The target is bacterial 7,8-dihydroneopterin aldolase.

Target sequence: MPGLLSVELNGLHFYAHHGLYAEEKKTGNEFEINLSVSYEPVSGTITDISDTVNYAKLYALLKTEMAKPRHLLETFAMEVVEMIHVSYPQAKKIDISITKLHVPIAKFIGTATVSYSREF

Starting minibinder sequence: GVFEQFEKFLKENELPKEEVEFFKVEYVEEKDPDNDDLFDYHMKAYKIGKEMLKEKLKKKGYKYKLVAPLLDEDEDGTITVGFVFVKI

This is the structural model for those sequences.
């Protein structure tokens, strides 16, 4: 039975301009992203980067997509998962979360997170 | 400006002005015309402004919760960052 390798990018922080309302999109916010991509290794111990899911390429994709404002965090999460699967068809599972760190409610103490998980 | 954004932000989110405090930082960076990654400039300004707010509030000896950052960039590349916060 083959094992699963997982590549994770944890605790990534971005200043980005997602939001439903015009002023929210203009002012921006701090977001935290966590990403996990799981895949089955081709065979044996992996020794070649071309056989991996490249975390530097995952980071570059996340950075590019965070710079493109979405109305909904759900849209961002679902589109990014699809893009990763197109780039890495060997991915068996992709998990992403995106957290808005500053919720504009004076008495609210906490954050708001959208998570999305897909199996292939 | 950032103060105009602050007033619009309060109205959009139905936040009474008397329930929040505002701290403004001006950050000036000459943009490299060969680097159009606004993402790096915005995060840098936000981080610098957040640290300045942290130091100011540390001297006053109270804790705070950020309600919102407010970032504005004008046509000459001047970035202004403000912070809406409450004391806790």
């Amino acid at each position: 039975m083959p094992g699963l390798l997982s590549v994770e990018l944890n605790g990534l922080h971005f200043y980005a301009h997602h939001g439903l309302y015009a002023e929210e999109k203009k002012t921006g916010n701090e977001f935290e992203i966590n990403l996990s991509v799981s895949y089955e290794p081709v065979s044996g111990t992996i020794t070649d980067i071309s056989d991996t899911v490249n975390y530097a390429k995952l980071y570059a994709l996340l950075k590019t997509e965070m710079a493109k404002p979405r109305h909904l965090l759900e849209t961002f999460a679902m589109e990014v998962v699809e893009m990763i699967h197109v780039s890495y068809p060997q991915a068996k599972k992709i998990d992403i979360s995106i957290t808005k760190l500053h919720v504009p409610i004076a008495k609210f103490i906490g954050t708001a997170t959208v998570s999305y998980s897909r199996e292939f | 400006g950032v103060f105009e954004q602050f007033e619009k932000f309060l109205k959009e989110n139905e936040l009474p002005k008397e329930e929040v405090e505002f701290f403004k930082v001006e950050y000036v960076e000459e943009k490299d015309p060969d680097n159009d990654d606004l993402f790096d400039y915005h995060m840098k300004a936000y981080k610098i402004g957040k640290e300045m707010l942290k130091e100011k509030l540390k001297k006053k000896g109270y804790k705070y919760k950020l309600v919102a950052p407010l970032l504005d960039e004008d046509e000459d590349g001047t970035i202004t960052v403000g912070f809406v916060f409450v004391k806790i």

All structures and binding effects here are computed predictions, so experiments might show something different.

## Position 68

What does A68K do in the binder's second strand? It weakens predicted binding. Alanine only grazes target H102, and a long, charged lysine may not fit there, though the mutant cannot be placed reliably enough to tell.

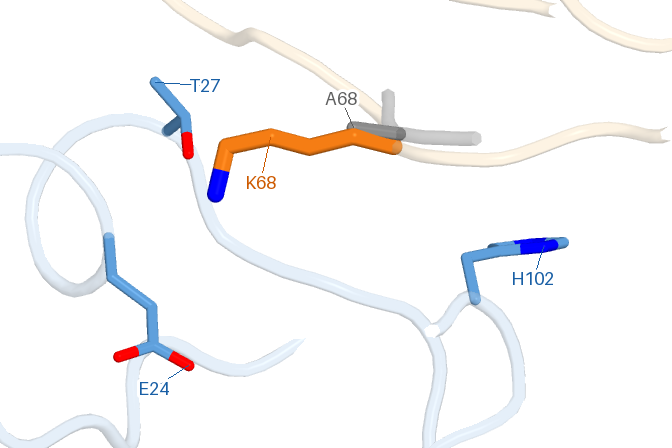
A68K on the earlier pose, with the old side chain gray, the new one orange, and target E24, T27 and H102 blue. Each close-up shows one of several predicted models, with close polar atoms joined by dashes; some don't hold up in repeat predictions, and the text doesn't count them.

## Position 13

How does N13L fare in the first helix? It is superior by the score and becomes the parent sequence. Asparagine rests against target P104, while leucine reaches both P104 and Y21, probably suiting their rings better than a polar amide does. Binder E12 also gains a hydrogen bond to the backbone of target A22.

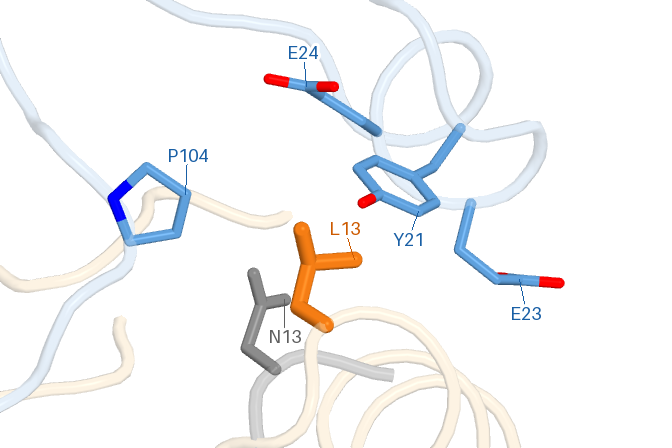
N13L with target Y21, E23, E24 and P104.

## Position 65

What follows from K65L in the second strand? Predicted binding is far weaker, with no dependable placement. Lysine lies against target F108 and hydrogen-bonds to the backbone of V103, I105 and F108. Leucine's side chain cannot donate such bonds, which likely frees this target loop.

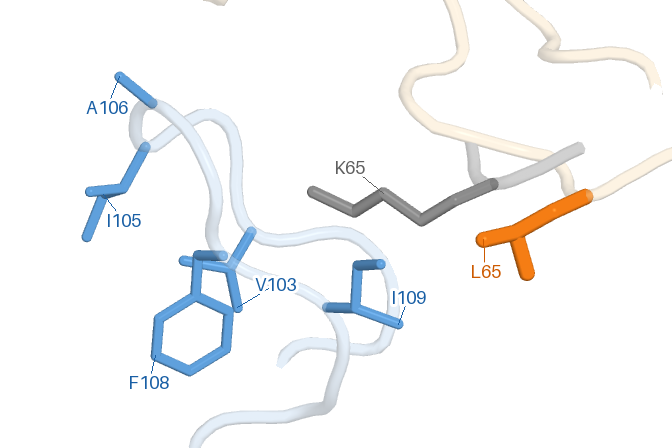
K65L with target V103, I105, A106, F108 and I109.

## Position 43

How does M43F, in the second helix, compare? Predicted binding is stronger, and the replacement joins N13L in the parent sequence. Phenylalanine keeps methionine's contacts with target H13, F14 and Y15 and adds E30, so its ring may cover this strand surface more fully. Binder P69 gains a backbone hydrogen bond to target T27 but loses N29.

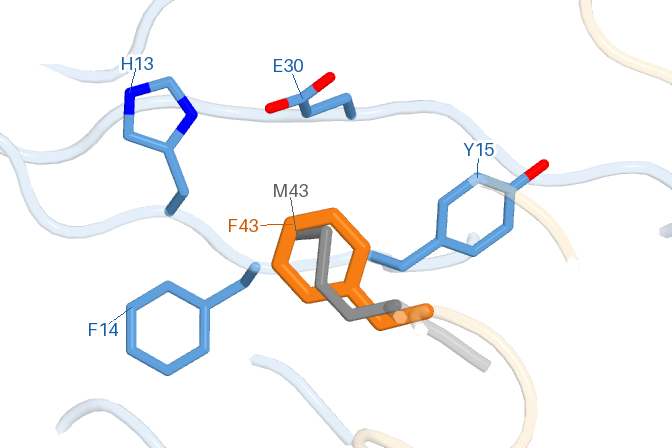
M43F with target H13, F14, Y15 and E30.

## Position 46

What is the effect of Y46N in the second helix? The mutant is far inferior by the score. Tyrosine touches target Y15, E30 and H102 and hydrogen-bonds to the last two. Asparagine is presumably too short to span them, although the mutant's placement is uncertain.

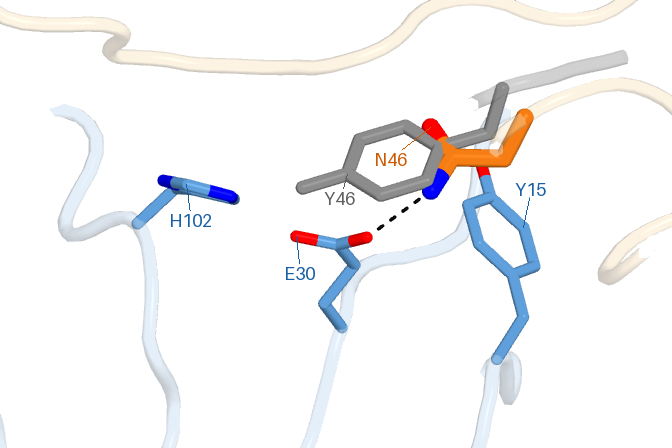
Y46N with target Y15, E30 and H102.

## Position 9

What happens with F9R in the first helix? Predicted binding becomes much weaker. Phenylalanine sits against target E23, T27 and P104, whereas arginine meets only E23 and E24. Being near these acidic residues apparently does not repay the lost nonpolar packing.

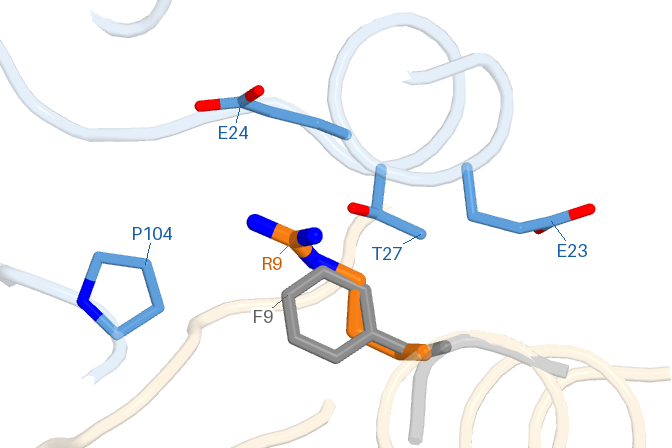
F9R with target E23, E24, T27 and P104.

## Position 86

How does V86Q fare in the third strand? By the score it is far inferior, and no trustworthy complex emerges. Valine contacts target A106, a small nonpolar partner that probably suits it better than the longer, polar glutamine.

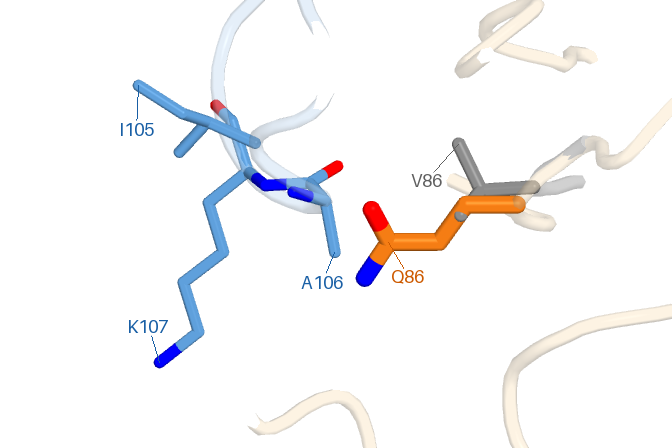
V86Q on the earlier pose, with target I105, A106 and K107.

## Position 69

What does P69V do in the second strand? It greatly weakens predicted binding and leaves the binder's position unresolved. Proline nestles against target Y15 and H102, with a backbone hydrogen bond to T27. Valine is also nonpolar, so proline's ring shape or backbone restraint may be what matters.

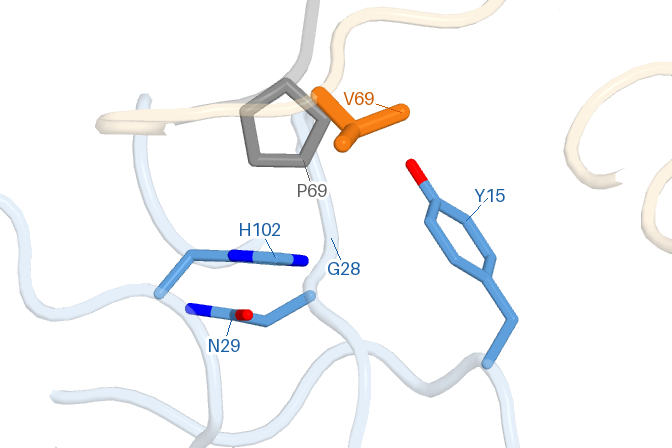
P69V with target Y15, G28, N29 and H102.

## Positions 39, 46 and 71

How does F39Y/Y46H/L71D compare? It is far inferior by the score, without a reliable arrangement. In the parent sequence, loop residue F39 touches target Y15, K63, M66 and A67, and binder Y46 and L71 also meet Y15. Making that ring's neighbors more polar may be costly, but no single replacement can be blamed.

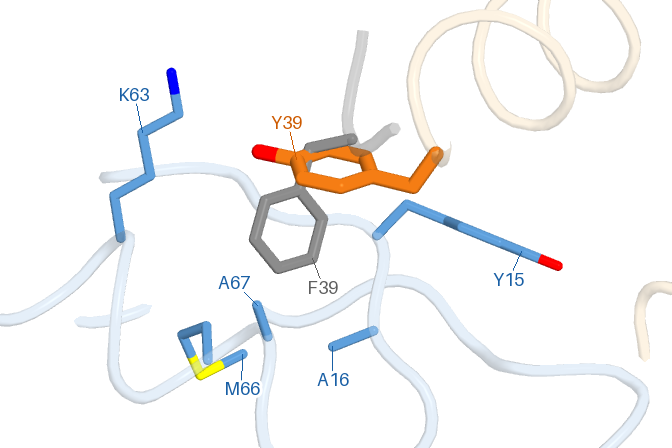
F39Y with target Y15, A16, K63, M66 and A67.

## Positions 5, 12 and 43

What comes of Q5D/E12K/F43M in the helices? Predicted binding is far weaker, despite new salt bridges from binder D5 to target K26 and binder K12 to target E23. Position 12 loses its hydrogen bonds to the backbone of target A22 and E23, and position 43 loses target Y15. Together, such losses may outweigh the charge pairing.

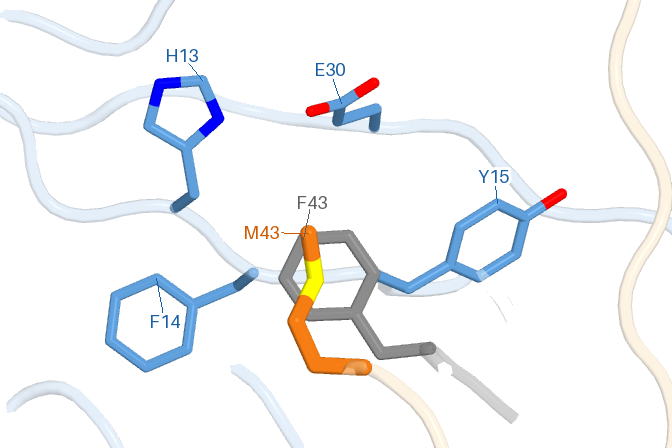
F43M with target H13, F14, Y15 and E30.

## Position 46 again

What does Y46L do? This mutant is far inferior by the score and cannot be positioned with confidence. Leucine offers nonpolar bulk but no side-chain hydrogen bonds to target E30 and H102. Taken with Y46N, this suggests the site needs tyrosine's combination of ring, reach and hydroxyl.

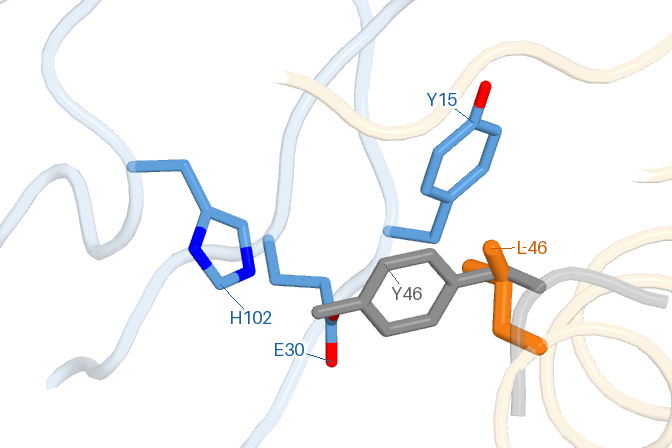
Y46L with target Y15, E30 and H102.

## Positions 5, 42 and 71

How does Q5E/H42F/L71M fare? Much weaker binding is predicted, and the new contacts are uncertain. In the parent sequence, Q5 touches target T27, H42 hydrogen-bonds to target H17, and L71 leans on target Y15. Phenylalanine cannot make that bond, but its effect is not separable from the other replacements.

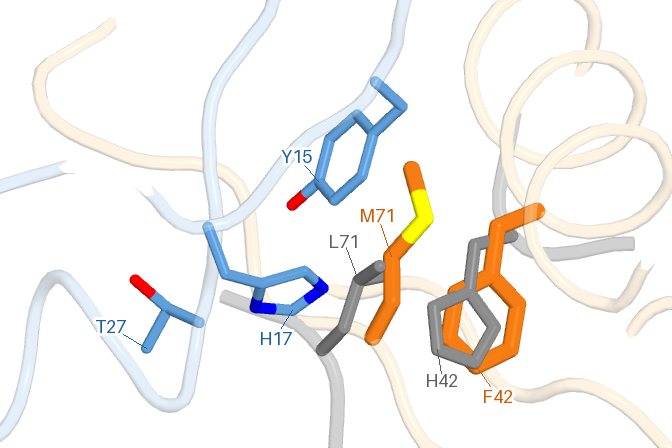
L71M and H42F with target Y15, H17 and T27.

## Positions 39, 66 and 70

What follows from F39V/L66I/L70I? The mutant is superior by the score, and all three replacements enter the parent sequence. Loop residue V39 makes no lasting target contact; in the second strand, I66 still meets target H102, while I70 now only brushes T27. These changes do not explain the gain, though new contacts from binder Q5 to target K26 and binder H42 to target Y15 may contribute.

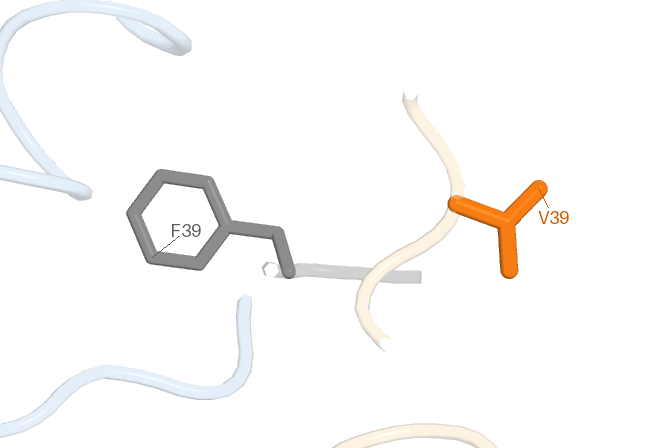
F39V, with the earlier binder laid onto the mutant's pose and no target residue near enough to draw.

## Position 69 again

What happens with P69G? Predicted binding is far weaker, with no settled placement. Glycine removes the ring that fits against target Y15 and H102 and loosens the backbone. As with valine, losing proline's geometry is a plausible cause.

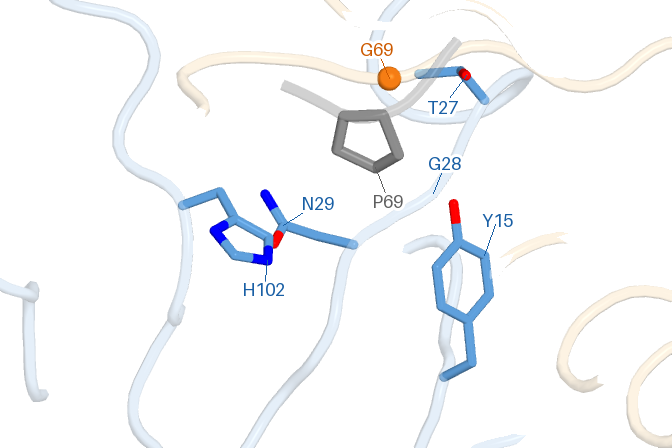
P69G on the earlier pose, with target Y15, T27, G28, N29 and H102.

## Positions 9, 50 and 71

How does F9A/K50R/L71G compare? It is far inferior by the score, and its complex is uncertain. Alanine and glycine strip away side chains that contact target E23, T27, P104 and Y15, a likely cost. Arginine could preserve binder K50's salt bridge to target E30, but its own effect is unknown.

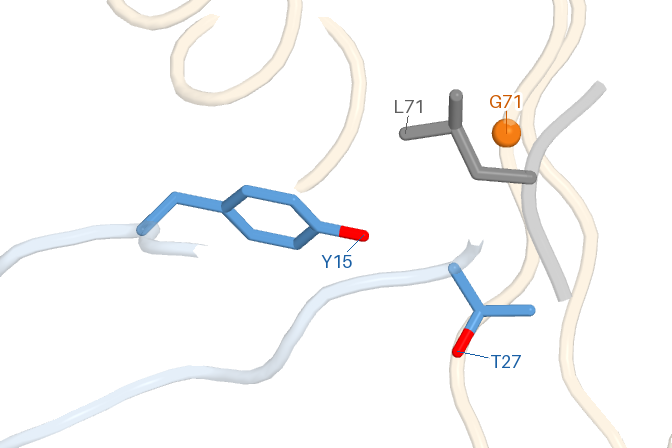
L71G with target Y15 and T27.

## Position 12

What does E12N do in the first helix? Predicted binding weakens. Glutamate touches target Y21, A22 and E23 and hydrogen-bonds to the backbone of the last two, whereas asparagine holds no consistent contact. Those bonds, also lost with lysine, seem worth the repulsion from E23's like charge.

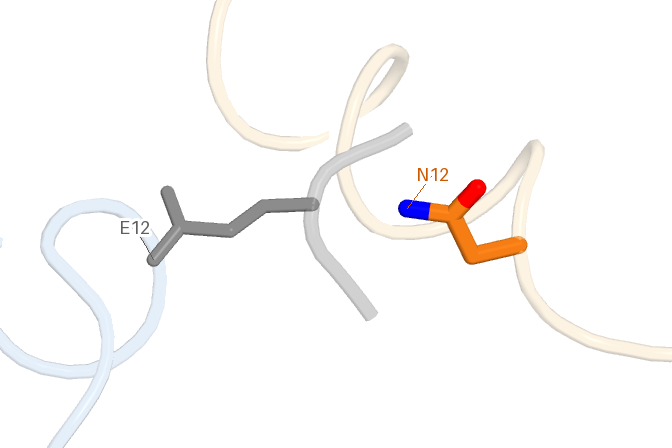
E12N, with the earlier binder laid onto the mutant's pose and no target residue near enough to draw.

## What the predictions favor

The best design carries N13L/F39V/M43F/L66I/L70I. It is far superior to the start by the score, and its interface is predicted with confidence.

Its sequence: GVFEQFEKFLKELELPKEEVEFFKVEYVEEKDPDNDDLVDYHFKAYKIGKEMLKEKLKKKGYKYKIVAPILDEDEDGTITVGFVFVKI

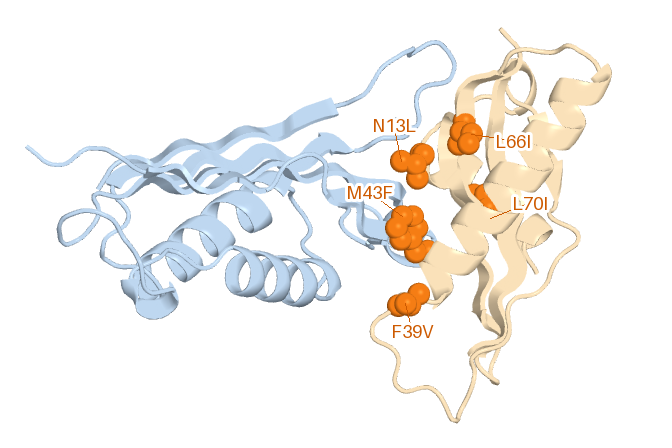
The whole final complex, with the target pale blue, the binder pale orange and side chains that differ from the start as orange spheres.

Around target Y15, E30 and H102, the predictions favor binder rings: phenylalanine at 43, a hydrogen-bonding tyrosine at 46 and proline at 69. Against target P104 and A106 they favor nonpolar side chains, namely binder F9, L13 and V86. Binder E12 and K65 supply hydrogen bonds to the target's backbone. Keeping binder H42, K50 and L71 seems prudent, although they change only in combinations, while a large ring at 39 appears dispensable.

The predictions disfavor lysine at binder position 68, polar or charged replacements at the nonpolar contacts, and giving up hydrogen bonds to the target's backbone, even when new salt bridges form.